# A nanobody against a DUF721 domain: reading the interface

The target is a DUF721 domain-containing protein from Ignavibacteriota, and the sequence used here may be just one domain of it.

Target sequence: MLNKEYKSISEIIKDSAELNVIKQTADEYGVVNRFEEIFPELSKVAKPEKIESGFLTVKVENSVWRSELLYQKENLINKINSFFNKKIVTNIKFK

The binder is a nanobody of 113 residues, numbered sequentially along the chain, as the target is, rather than by an antibody scheme.

Starting design: DVQLQASGGGSVQAGGSLRLSCVASQNNVIFALVGWYRQVPGSQRERVALIFLDLKDYAGSVEGRFTISRDNAKNSIYLQMNNLKPEDSAVYYCRALSTKEYWGQGTQVTVSS

Structure prediction before any mutation:
Amino acid sequence: MLNKEYKSISEIIKDSAELNVIKQTADEYGVVNRFEEIFPELSKVAKPEKIESGFLTVKVENSVWRSELLYQKENLINKINSFFNKKIVTNIKFK
Amino acid sequence: DVQLQASGGGSVQAGGSLRLSCVASQNNVIFALVGWYRQVPGSQRERVALIFLDLKDYAGSVEGRFTISRDNAKNSIYLQMNNLKPEDSAVYYCRALSTKEYWGQGTQVTVSS
Repeated sequence: MLNKEYKSISEIIKDSAELNVIKQTADEYGVVNRFEEIFPELSKVAKPEKIESGFLTVKVENSVWRSELLYQKENLINKINSFFNKKIVTNIKFK
Repeated sequence: DVQLQASGGGSVQAGGSLRLSCVASQNNVIFALVGWYRQVPGSQRERVALIFLDLKDYAGSVEGRFTISRDNAKNSIYLQMNNLKPEDSAVYYCRALSTKEYWGQGTQVTVSS
């Protein structure tokens, strides 16, 4: 029962694509789940909601904080990506 | 509630230095953003320097001459102002941002030529 070691080229390609989606999903969950660890100072004013294809959505109810975080957007992106040593976030939306 | 007390202003000749201080009345509030702003009568308040988390940012007109710092043990933020110019004359306000926004009362800086 050891005849399963050989995979077609089609199966190898599909398995690789599925692994990439799983890795991307895990990375993106990491950003949301560890946001408070990255930014403990923001835990009461900014809440990450989701990330899709590098686009992080953050809920910020306080308008003063929304304006400040928008001003700091590139610094926030850089700090997140440095934390993971990987480019995960490419942009942030503050809602 | 938190109160910010700004001090250290005064009159100085161009090329001189001043150190501004801002003390918060409570030490149980975490400020993710602290900064110094300035205002000349008839103008909008402008951003001079800030600390956001671990990052310092300066207005281009003061970069290299001013240094912002904070001492969390003393609930204080500072602005060291070197090589002062007449255009630096303004009322300087400290700001701290937690869940709420706090401003100091201002301290006058006057630089004569």

The site is mostly helical. It offers the hydrophobic target residues F39, V64, W65, L69 and L76 among polar and charged ones, including E41, E68, Y71, Q72, N75 and K79. All three of the nanobody's binding loops, CDR1 to CDR3, reach it, as does its framework residue R47.

All structures and binding effects here are model predictions, and experiments might show otherwise. Each variant is built from and compared with the working design, the best one so far.

## The loops across the site

The short version for L97->F, in CDR3: likely much worse binding. Binder L97 rests against target V64, W65 and E68, whereas the variant cannot be placed reliably on the target. Phenylalanine is also hydrophobic, but its rigid ring may not fit the space leucine fills.

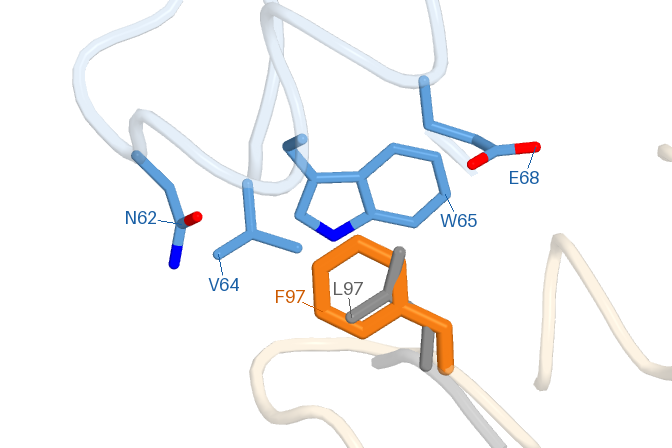
L97->F near target V64, W65 and E68, with the old side chain gray, the new one orange and target residues blue. Here and below, any dashes link polar atoms that lie close in one sampled model; the text counts only contacts that most of the models share.

If I had to sum up the prediction for A32->D, L53->Y and R95->W in two words, they'd be much worse. Originally, binder A32 (CDR1) touches target E41 and W65, binder L53 (CDR2) meets target F39 and E41, and binder R95 (CDR3) forms a salt bridge with target E68. No dependable binding mode emerges afterward. An acid beside target E41, extra bulk or the lost charge pair could each be responsible.

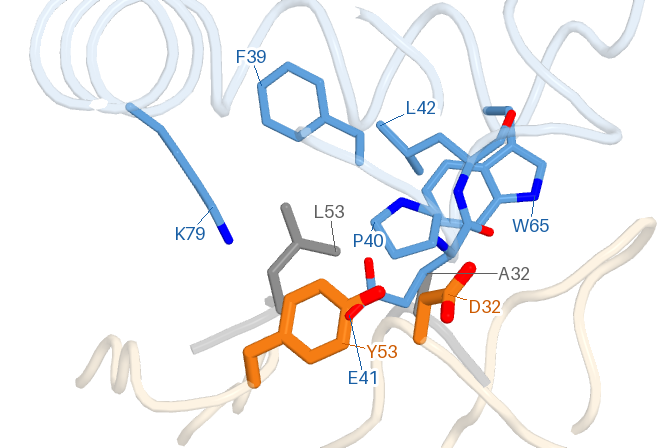
L53->Y and A32->D, overlaid on the earlier design's pose, near target F39, E41, W65 and K79.

According to the structural model, I30->N with L55->D greatly increases binding to the target. In CDR1, I30 lies against target E41, which N30 only grazes. In CDR2, L55 merely rests on target N75, while D55 hydrogen-bonds to it and forms a salt bridge with target K79. An acid suits these polar neighbors and plausibly explains the gain, though the changes are not separated here. Both enter the working design.

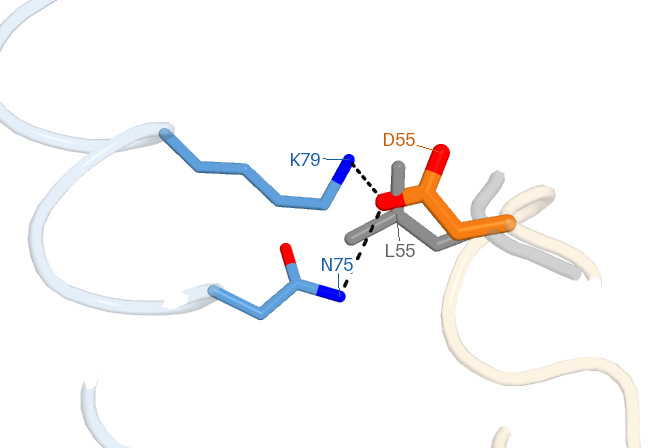
L55->D beside target N75 and K79.

N30->Y with R95->P is predicted to reduce affinity sharply. Binder N30 hardly engages target E41, but binder R95 pairs with target E68, and the variant has no trustworthy placement. Proline removes that positive charge and constrains the backbone, although the bulky tyrosine could also contribute.

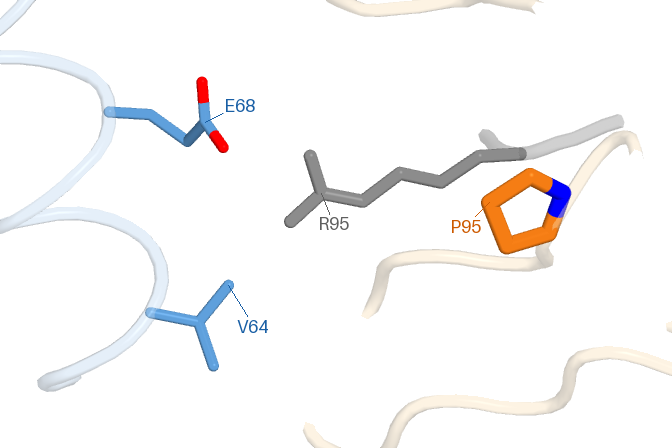
R95->P, overlaid on the earlier design's pose, near target V64 and E68.

## The hydrophobic center and its flanks

Seemingly, the variant with F52->M and L53->T has far lower affinity in the model. Binder F52, in CDR2, nestles among target W65, L69, Q72 and L76, and methionine keeps all but W65. Binder T53 only brushes target F39, E41 and K79, where leucine sits snugly, and binder D55 loses its salt bridge to target K79. Giving up both a ring and hydrophobic bulk probably loosens the loop's fit.

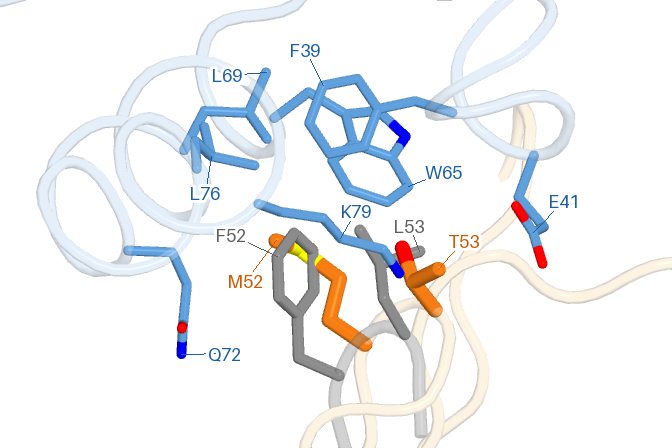
F52->M and L53->T among target F39, E41, W65, L69, Q72, L76 and K79.

Against the working design, the variant with L53->W and L97->W loses heavily on predicted affinity. Binder L53 fits against target F39, E41 and K79, and binder L97 against target V64, W65 and E68. With tryptophans, the complex is too uncertain to interpret. Crowding at either position is a reasonable guess.

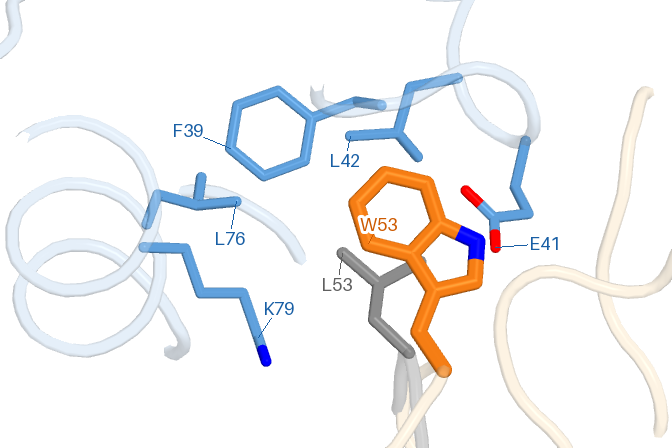
L53->W, overlaid on the earlier design's pose, near target F39, E41, L42, L76 and K79.

The short version for L50->P, S98->D and E101->D: likely better binding. In CDR2, proline gives up a faint touch on target Q72. In CDR3, D98 keeps serine's hydrogen bond to target W65, which runs through the backbone, and the shorter D101 settles against target V64, which glutamate only skims. These small shifts do not clearly explain the gain. All three changes are carried forward.

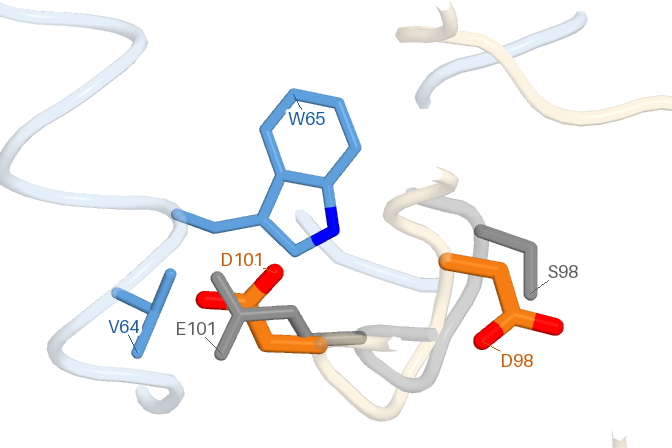
S98->D and E101->D beside target V64 and W65.

Summed up, the prediction for L33->Y, F52->G and L97->K is much worse. Binder L33 (CDR1) leans on target E68, while binder F52 and L97 both contact target W65 and its neighbors. The model cannot settle on a complex for the variant. Glycine removes the central ring and lysine brings charge to a partly hydrophobic patch, so several causes are possible.

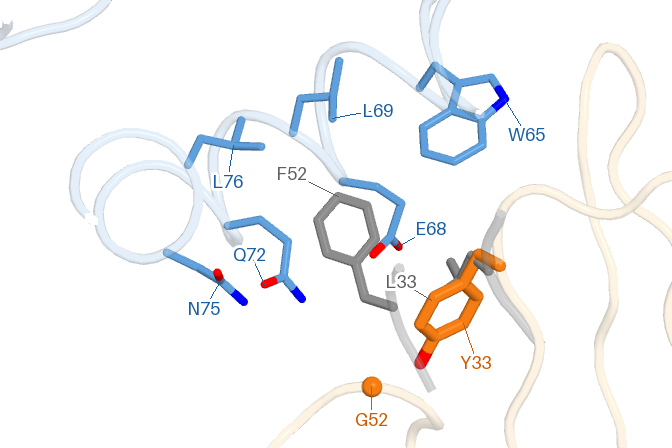
F52->G and L33->Y, overlaid on the earlier design's pose, near target W65, E68, L69, Q72 and L76.

According to the structural model, L33->Y with F52->L greatly decreases binding. Binder Y33 keeps leucine's contact with target E68, adds a hydrogen bond to it and reaches target W65. But binder L52 retains only target W65 and Q72, losing L69 and L76, and binder D57 drops its hydrogen bond to target Y71. The new contacts apparently cannot offset the thinner hydrophobic packing, though tyrosine's own effect is unknown.

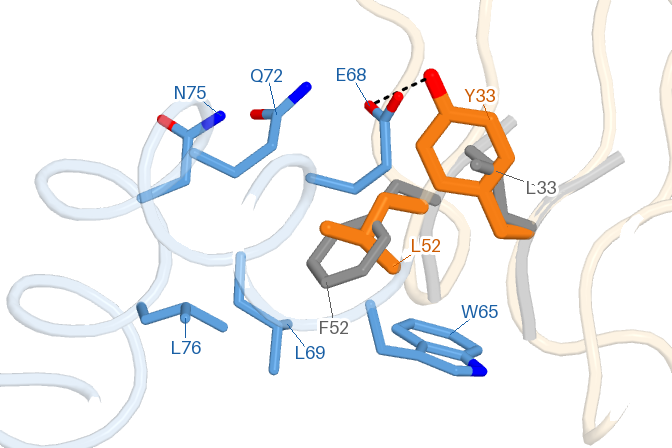
F52->L and L33->Y among target W65, E68, L69, Q72 and L76.

## The polar rim

P50->L, D55->W and D101->E together are predicted to reduce affinity. The two reversions restore binder L50's faint contact with target Q72 and loosen position 101 from target V64. Binder W55 lies across target Q72, N75 and K79 and hydrogen-bonds to Q72, but lacks aspartate's polar links to N75 and K79. Binder D54 now pairs with target K79, and binder F52 reaches target L42. That compensation may soften the loss, but added contacts do not guarantee a better design.

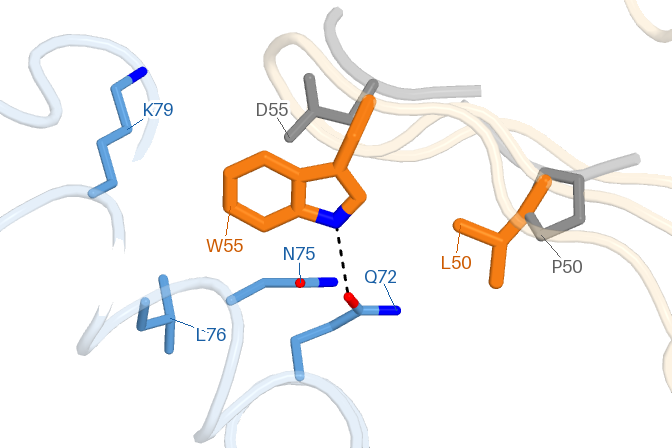
D55->W and P50->L near target Q72, N75, L76 and K79.

The variant with D54->A and D101->W seemingly has lower predicted affinity. Alanine removes a CDR2 acid lying close to target E41, which should relieve repulsion, while binder W101 contacts target E68 instead of V64. Binder N30 gains a hydrogen bond to the backbone of target E41, and binder L33 reaches target W65. However, binder R47 loses its salt bridge to target E68 and its contact with Y71, and binder F52 leaves target W65. The large ring may be shifting the interface.

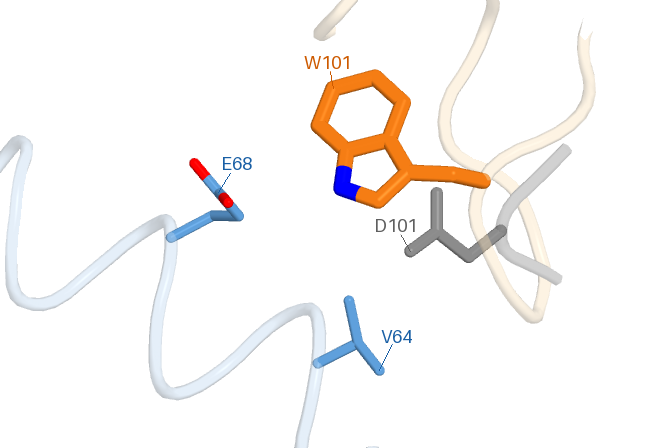
D101->W near target V64 and E68.

Against the working design, the variant with D54->Y and D55->L loses badly on computed affinity. Binder Y54 removes the like-charge pairing with target E41 but scarcely meets that residue. Binder L55 rests on target N75 without aspartate's hydrogen bond or its salt bridge to K79, and binder D57 lets go of target Y71. With both acids gone, the loop has probably lost its charge partner for target K79.

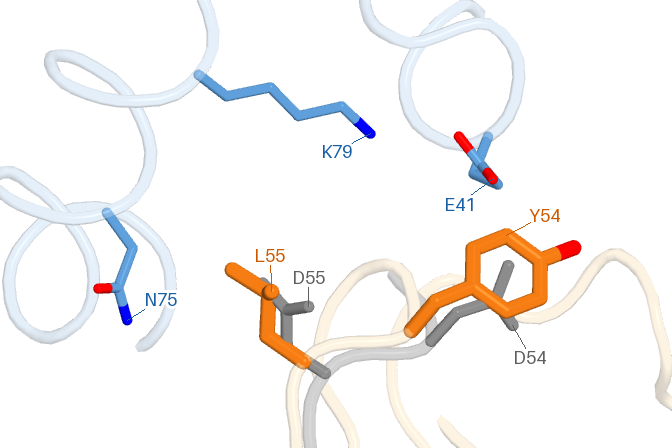
D55->L and D54->Y near target E41, N75 and K79.

The short version for A32->N, D55->E and R95->K: likely much worse binding. The original binder residues contact target E41 and W65, N75 and K79, and E68, respectively, but the variant's placement is unreliable. Both charges are conserved, so altered reach, or crowding at binder position 32, may be the problem.

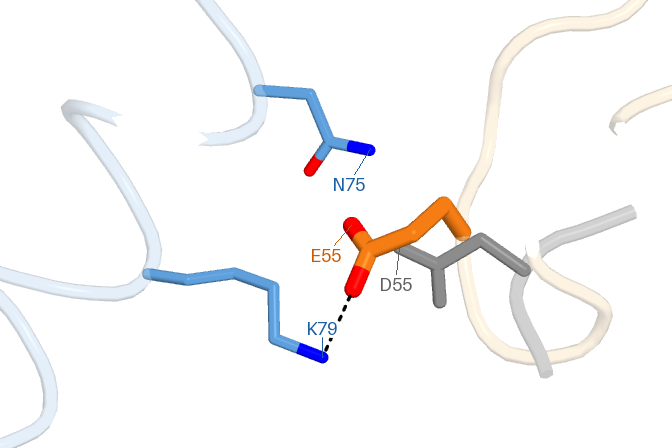
D55->E near target N75 and K79.

## Along the target from V64 to K79

In a word, the prediction for L97->I is worse. Isoleucine keeps leucine's contacts with target W65 and E68 but misses V64. Binder F52 also loses target W65, and binder D57 its bond to target Y71. The two side chains are the same size, so the position of the branch appears to matter.

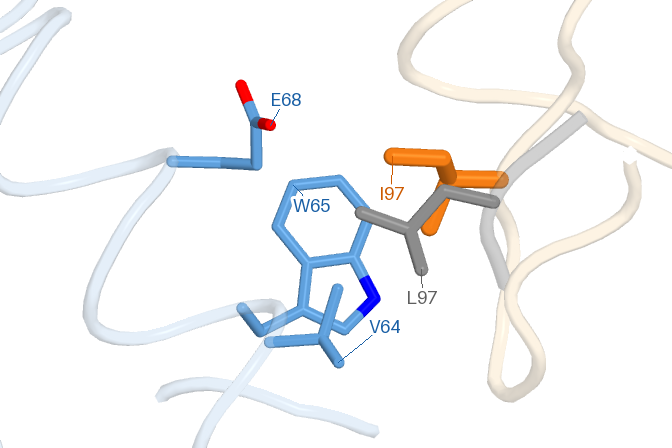
L97->I beside target V64, W65 and E68.

According to the structural model, D57->Q increases binding. This CDR2 residue trades a hydrogen bond to target Y71 for one to target Q72. The longer, neutral amide can both donate and accept hydrogen bonds, which may suit a glutamine partner. Q57 joins the working design.

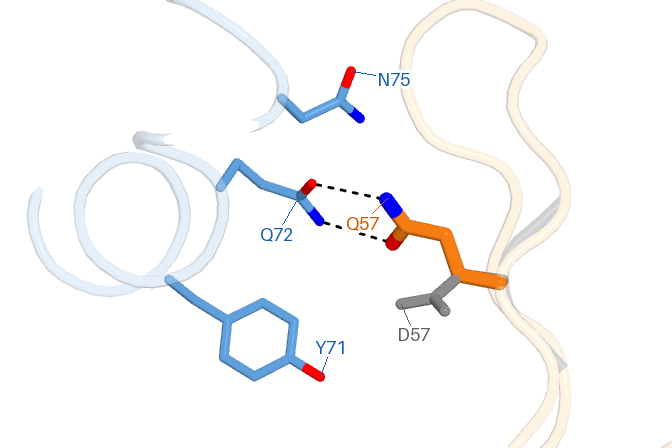
D57->Q near target Y71, Q72 and N75.

D55->P is predicted to reduce affinity greatly. Binder D55's links to target N75 and K79 vanish, and proline makes no lasting contact. Binder A32 and D54 also move away from target E41. This single change supports the value of aspartate here, though proline may additionally distort the loop.

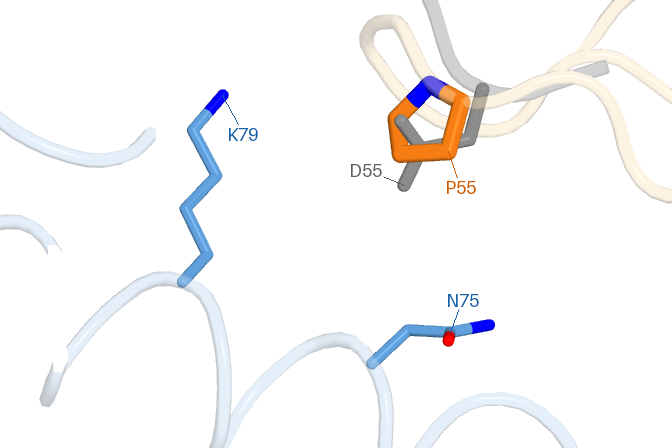
D55->P near target N75 and K79.

Seemingly, the F52->H variant's modelled affinity is far lower. Histidine still touches target W65 and Q72 but loses L69 and L76. Binder D55's salt bridge to target K79 breaks, and binder D54 moves away from target E41. A smaller, more polar ring seems a poor match for the target's leucines.

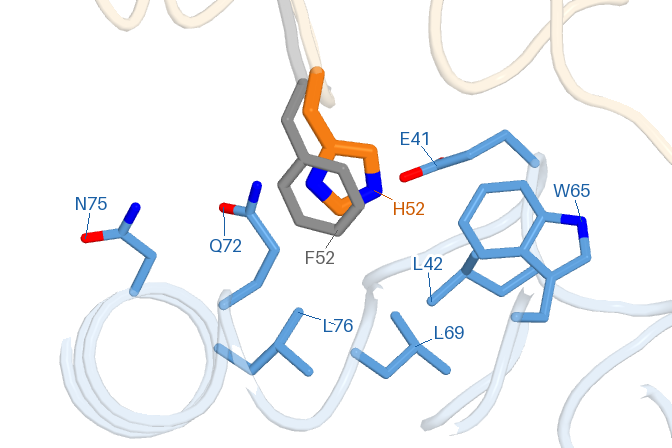
F52->H among target W65, L69, Q72 and L76.

## The assembled interface

The best design overall carries I30->N, L50->P, L55->D, D57->Q, S98->D and E101->D. It is predicted to bind far better than the starting design, and its modelled interface is confident.

Final design: DVQLQASGGGSVQAGGSLRLSCVASQNNVNFALVGWYRQVPGSQRERVAPIFLDDKQYAGSVEGRFTISRDNAKNSIYLQMNNLKPEDSAVYYCRALDTKDYWGQGTQVTVSS

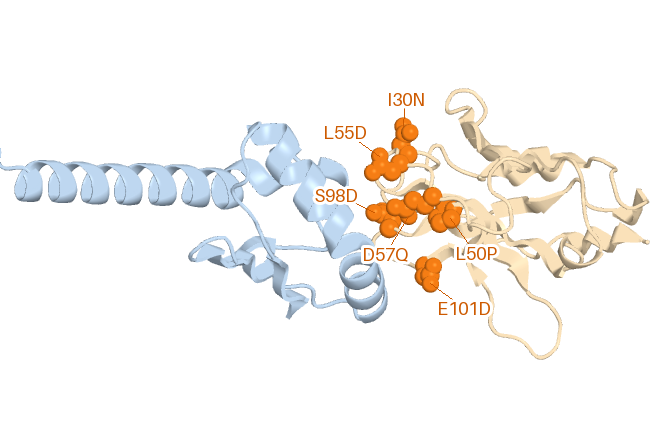
The whole final complex, with the target pale blue, the binder pale orange and side chains that differ from the start as orange spheres.

## What this target wants

The predictions favor a closely fitted hydrophobic center: phenylalanine at binder position 52 against target W65, L69 and L76, and leucine at 97 against target V64 and W65. Around it, they favor aspartate at binder 55 for target N75 and K79, and glutamine at 57 for target Q72. Binder R47 supplies a salt bridge to target E68, and binder D98 and T99 make backbone hydrogen bonds to target W65 and N62.

On weaker evidence from combined changes, they also favor keeping binder A32 small, L53 aliphatic, R95 as arginine and D101 short. They disfavor smaller or more polar residues at binder 52, aromatic rings or isoleucine at 97, and losing the aspartate at 55. Binder D54 remains close to target E41 despite their like charges, but both variants replacing it carry another change and fare worse, so the benefit of removing it is unresolved.